Designing a minibinder against a putative addiction module antidote protein

The starting design is an 81-residue minibinder that lays its second helix and third strand against a putative addiction module antidote protein from Paracoccaceae. All structures and binding effects described here come from calculation, not experiment.

Target sequence: MTIETTPFDAAEFLGSPEAQAIFFRDALETGDAGYIAHALGVIVRARGMSQAARDAGLSREALYKALSPTGNPTLSILLGVTKALNIRLEASAIPAEMKP

Starting design: MLTEEEERILRSLKPDEPEVIQLDENRIVIVSSDKLEGIRLADRLAYLLPDWTAESFKEDDINQIILKKGKKEIIFFIYPQ

Modelled complex:
């Protein structure tokens, strides 16, 4: 083998809280629950799984599964994890505009 | 060749920022000079194409992310900022 590759993990590239928050915000805009759960899991891996699991009241394994593409985290898990990550969830009205 | 669905998925991501280059009938290269954007696109595409494998490596400060299925490859070249 002449080239060393690793499995792609976006977490390796999200080193700052600002990048992490942008990554999650963009995931929320997709409206895709599976991707949103996945994206939060990426950020948790970038920040540290053990602390996020403790703050959410879950084992590391349970948190990993909840924040997978096939996971369906509860609102309590979402709120606990985003709080642990220092991410503030905000709402805004979607303007009534045309799309291209 | 990508299927019509795979092409639709690729077009839906961000039509105006990365340069898309068809290398040959089976390989597409996507070039991004914005690291976070490139990573986000690659992650979203890998999620939308779950039967493709995704691997990465770094050479000469350029991050490459390679999505593969059979002979088909989508290769992200992500330049440092």

Along the binder's helix, Leu36, Ile39 and Ala42 cover a hydrophobic patch formed by target Phe8, Ala10, Phe13, Ala19 and Ile22. Binder Arg40 and Arg44 form salt bridges with target Asp26 and Asp32, respectively. Binder Asp43 hydrogen-bonds to target Tyr35 and His38, and binder Tyr47 to target Asp32 and the Tyr35 backbone.

On the strand, binder Ala54 and Ser56 pair backbone to backbone with Phe8 and Thr6 in the target's N-terminal loop. Each mutant is built on and compared with the best design so far, called the template.

1. A54L with S56R leaves predicted affinity about unchanged. Both positions keep their backbone hydrogen bonds, which need no particular side chain. Binder Arg56 trades a side-chain hydrogen bond to target Thr6 for a salt bridge with Glu12, while some packing on target Phe8 and Phe13 disappears elsewhere. Gains and losses may cancel, and the starting design remains the template.

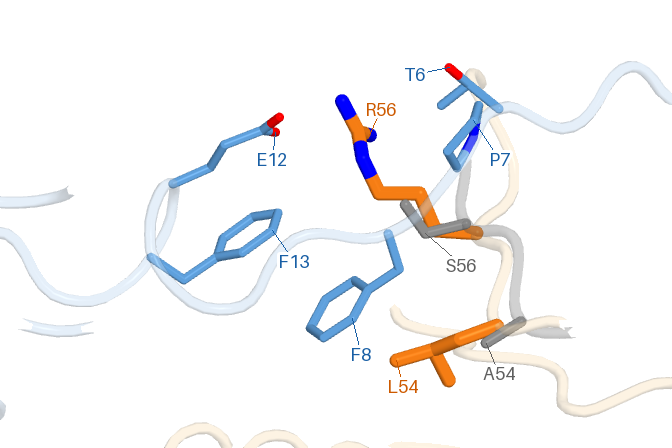
S56R and A54L are shown with old side chains in gray, new ones in orange, and target Thr6, Pro7, Phe8, Glu12 and Phe13 in blue. Here and below, any dashes link polar atoms that lie close in one sampled model; the text follows the consensus of the predictions, so the two can differ.

2. The mutant carrying R44L and A54F scores below the template. Binder Leu44 still touches target Tyr35 but loses Thr30 and the salt bridge to Asp32, whereas binder Phe54 keeps alanine's contacts. The lost charge pair is the likelier cause, though neither replacement is tested alone.

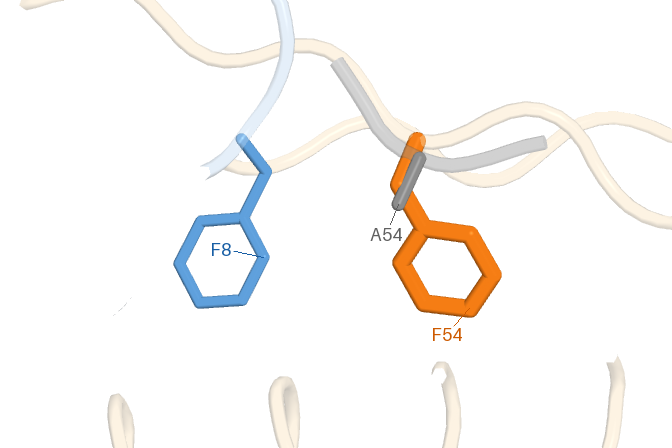
A54F is shown beside target Phe8.

3. With A54I and F57Y, computed binding holds about level, and neither is kept. Binder Ile54 preserves the pairing with target Phe8, and binder Tyr57 touches target Ile3 but no longer Thr5. These strand positions appear to tolerate some variation.

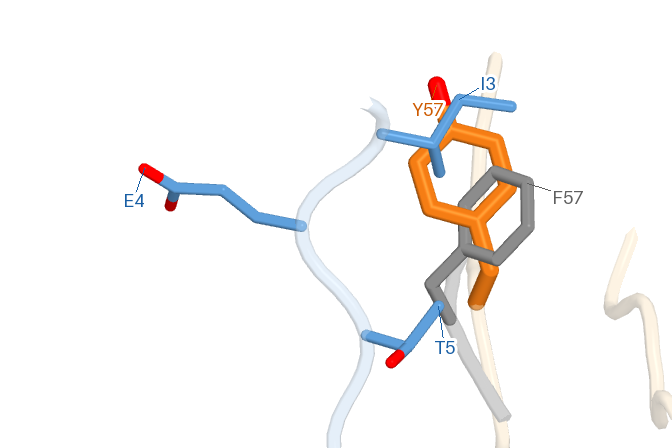
F57Y is shown with target Ile3, Glu4 and Thr5.

4. Combining L36E, I39L, D43N and A54F makes predicted affinity decrease sharply. No reliable bound arrangement emerges, so only the old contacts offer clues. Binder Glu36 would bring a charge to target Ala19 and Ile22, and binder Asn43 would remove the carboxylate that bonds to target Tyr35 and His38. Either could be costly.

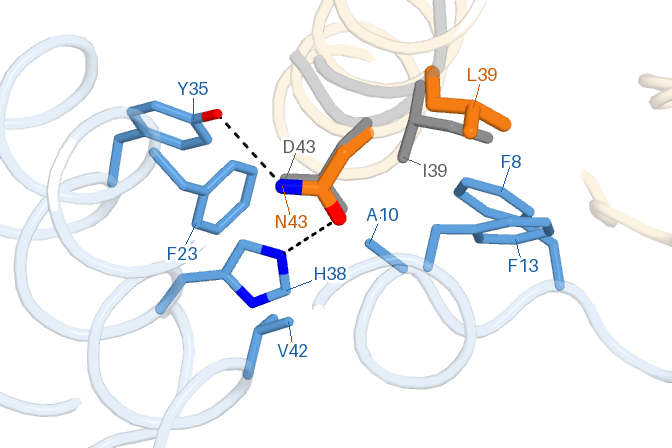
D43N and I39L appear among target residues including Phe8, Phe13, Tyr35 and His38.

5. P18L and N63L are predicted to boost binding, and this mutant becomes the template. Binder Leu63, on the fourth strand, rests against target Phe13 as asparagine did, and a nonpolar side chain may suit that ring better. Binder Leu18 lies in a loop with no lasting target contact, but an indirect contribution cannot be excluded.

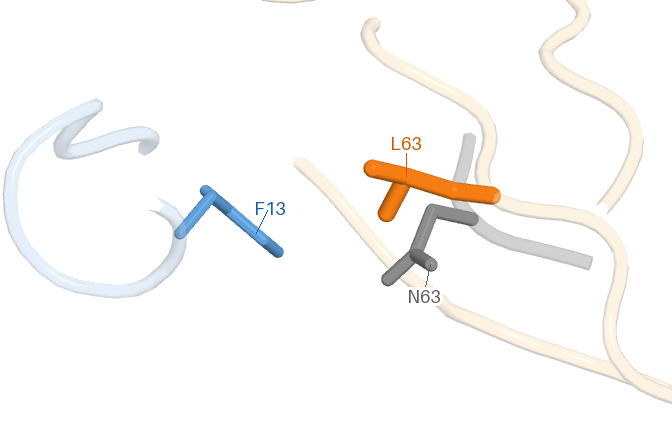
N63L is shown next to target Phe13.

6. With L36Q and A42E, the modelled interface deteriorates severely, and the binder cannot be placed with confidence. In the template, these helix positions meet target Ala19, Ile22 and Phe8. Burying an amide and a charge against such nonpolar groups probably strips away water without supplying new partners.

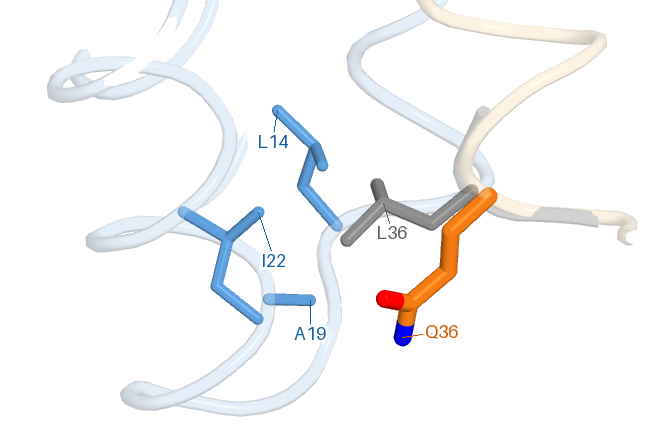
L36Q is shown with target Leu14, Ala19 and Ile22.

7. A42V plus D43H sends computed binding down. Binder Val42 still meets target Phe8, but binder His43 sits against target Tyr35 and His38 without aspartate's hydrogen bonds. Nearby, binder Tyr47 loses its hold on target Asp32 and Gly34. Filling this site seems a poor substitute for matching its polar groups.

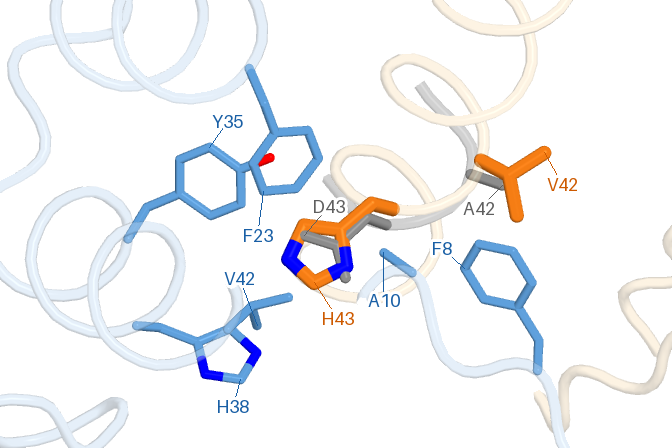
D43H and A42V appear with target residues including Phe8, Phe23, Tyr35 and His38.

8. The mutant with R44F, Y47E, E55G and F57L scores below the template. The binder's salt bridges to target Asp32 and Asp26 both vanish, and its Glu47 lacks tyrosine's hydrogen bonds. On the strand, binder Gly55 and Leu57 only graze the target's loop. With losses in both regions, no single replacement can take the blame.

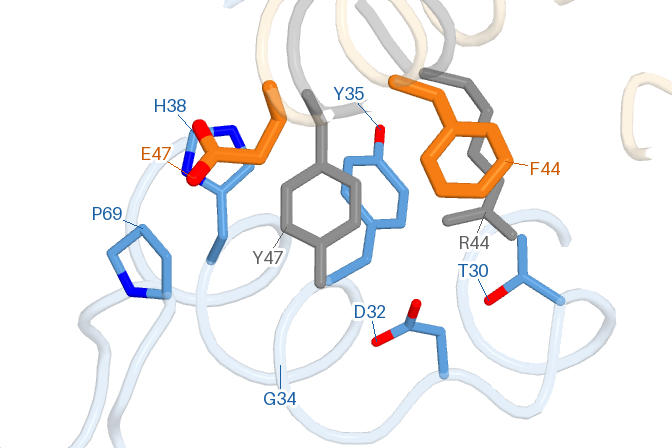
Y47E and R44F are shown near target Thr30, Asp32, Gly34, Tyr35, His38 and Pro69.

9. L10V, L18P, F57V and L63N together score about level with the template, which stays in place. Binder positions 10 and 18 make no stable target contact, Val57 only brushes the target's loop, and Asn63 lets go of target Phe13. Reversing both earlier replacements might be offset by new contacts, since binder Lys58 now bonds to target Glu4 and Glu12, and binder Ile62 reaches target Phe13.

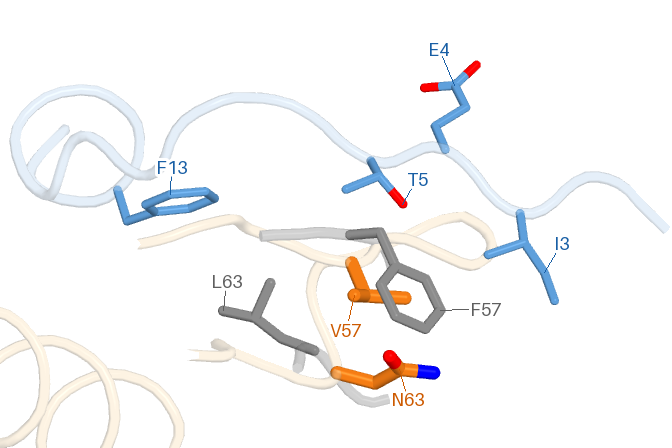
F57V and L63N are shown with target Ile3, Glu4, Thr5 and Phe13.

10. Q22K, L36Y, I39G and D43E are predicted to diminish binding. Binder Lys22 stays off the interface, and Tyr36 gains hydrogen bonds to target Asp26 and the Phe23 backbone. However, binder Gly39 gives up most of isoleucine's hydrophobic packing, and the longer Glu43 keeps the bond to target His38 but loses the one to Tyr35. These losses plausibly outweigh the gains.

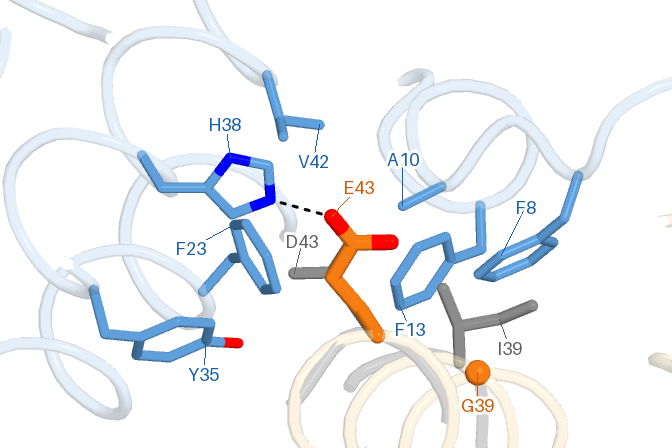
D43E and I39G appear with target residues including Phe8, Ala10, Phe13, Tyr35 and His38.

11. With E55R, S56N, K58I and I65V, predicted affinity increases, and all four enter the template. Binder Arg55 adds a hydrogen bond to the backbone of target Thr5 and lies against Pro7. Binder Asn56 loses serine's side-chain bond to target Thr6 but keeps the backbone pairing and reaches Phe13. Binder Ile58 skims that same ring, while Val65 retains contact with target Phe8. A closer fit along the target's loop may explain the shared gain.

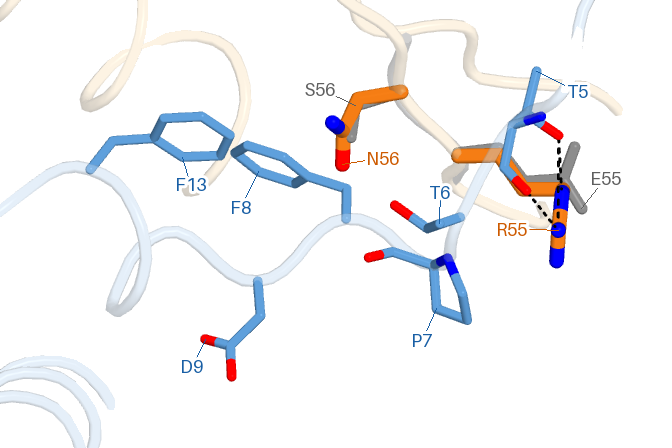
S56N and E55R are shown along target Thr5 through Asp9, with Phe13.

12. Y47E with F57Y makes computed binding go down. Binder Glu47 loses the hydrogen bonds to target Asp32 and the Tyr35 backbone, and its negative charge may repel that aspartate. Because F57Y is tolerated in mutant 3, position 47 is the stronger suspect.

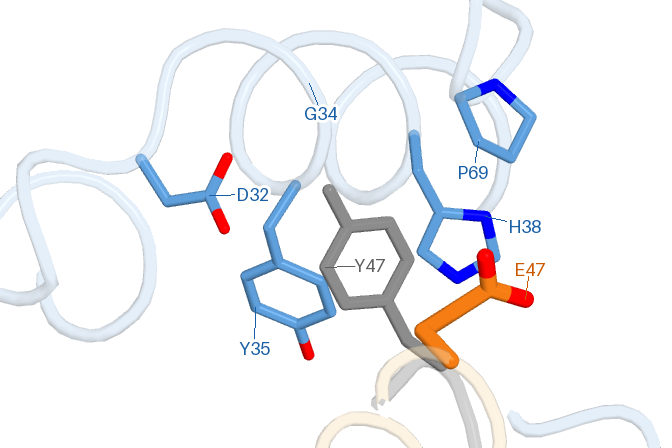
Y47E is shown with target Asp32, Gly34, Tyr35, His38 and Pro69.

13. The D43E and V65F mutant scores far below the template. Binder Glu43 again misses target Tyr35, and binder Tyr47 separates from target Asp32. Binder Phe65 still touches target Phe8, though its bulk may crowd the site. Since glutamate preserves the charge, side-chain length probably matters at position 43.

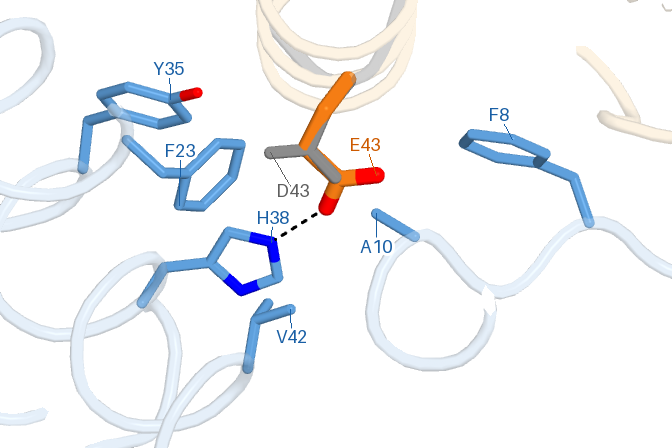
D43E is shown among target Phe8, Ala10, Phe23, Tyr35, His38 and Val42.

14. After R44A and V65T, predicted affinity decreases steeply, and no dependable model of the complex results. Alanine cannot supply the salt bridge to target Asp32, and threonine would put a hydroxyl beside target Phe8. Both explanations are inferred from the template's contacts.

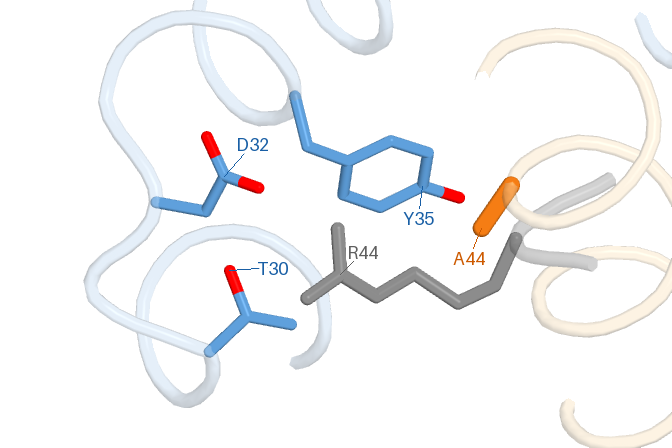
R44A is overlaid on the template's pose beside target Thr30, Asp32 and Tyr35.

15. With Y47K and R55V, the modelled interface deteriorates. Binder Lys47 touches target His38 and Pro69 but forms no salt bridge with Asp32, and binder Val55 loses the hydrogen bonds to target Thr5. Neither charge tried at position 47 reproduces the contacts of tyrosine's ring and hydroxyl.

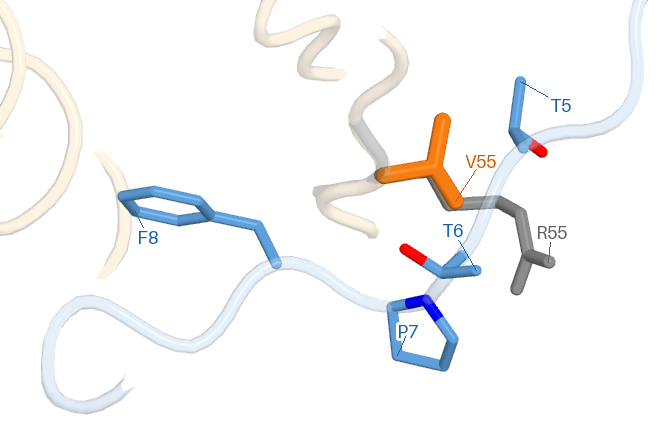
R55V is shown beside target Thr5, Thr6, Pro7 and Phe8.

16. M1G and Q81N make computed binding go up, and both are kept. These residues form the binder's two ends, and neither has a persistent target contact before or after. The contacts do not explain this result.

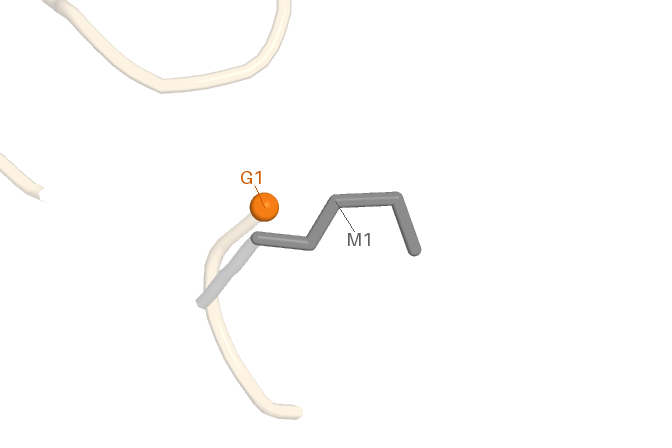
M1G is shown with no target residue close enough to be drawn.

Mutant 16 is the best design overall, scoring far above the start with a confidently modelled interface. It carries M1G, P18L, E55R, S56N, K58I, N63L, I65V and Q81N, leaving the second helix unchanged.

Final design: GLTEEEERILRSLKPDELEVIQLDENRIVIVSSDKLEGIRLADRLAYLLPDWTARNFIEDDILQVILKKGKKEIIFFIYPN

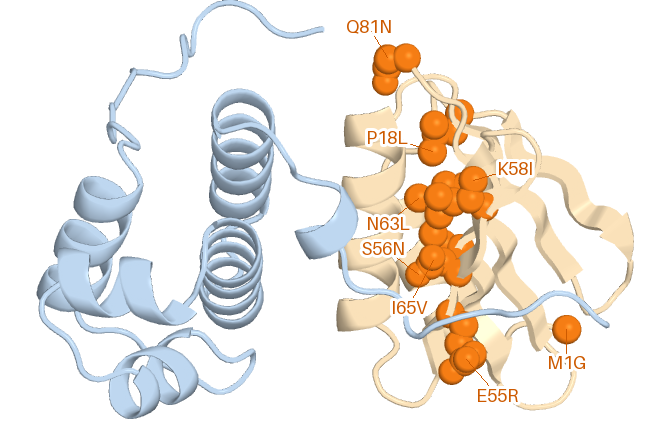
The final complex is shown with the target in pale blue, the binder in pale orange, and side chains that differ from the start as orange spheres.

The predictions favor a binder helix with closely matched polar groups: a short carboxylate at 43 for target Tyr35 and His38, arginines at 40 and 44 for target Asp26 and Asp32, and tyrosine at 47 for both packing and hydrogen bonding. They also favor nonpolar side chains at binder positions 36, 39, 42, 63 and 65 over the patch around target Phe8, Phe13 and Ile22, with compact ones at 42 and 65. The binder's strand from 54 to 57 accepts more variety while its backbone pairing holds, with Arg55 and Asn56 in the best combination found.

Because the replacements come in groups, these preferences remain inferences. Within that limit, the predictions argue against placing charges or small polar groups on the hydrophobic patch at binder positions 36, 42 and 65, removing the side chain at 39, and replacing the binder's Asp43, Arg44 or Tyr47.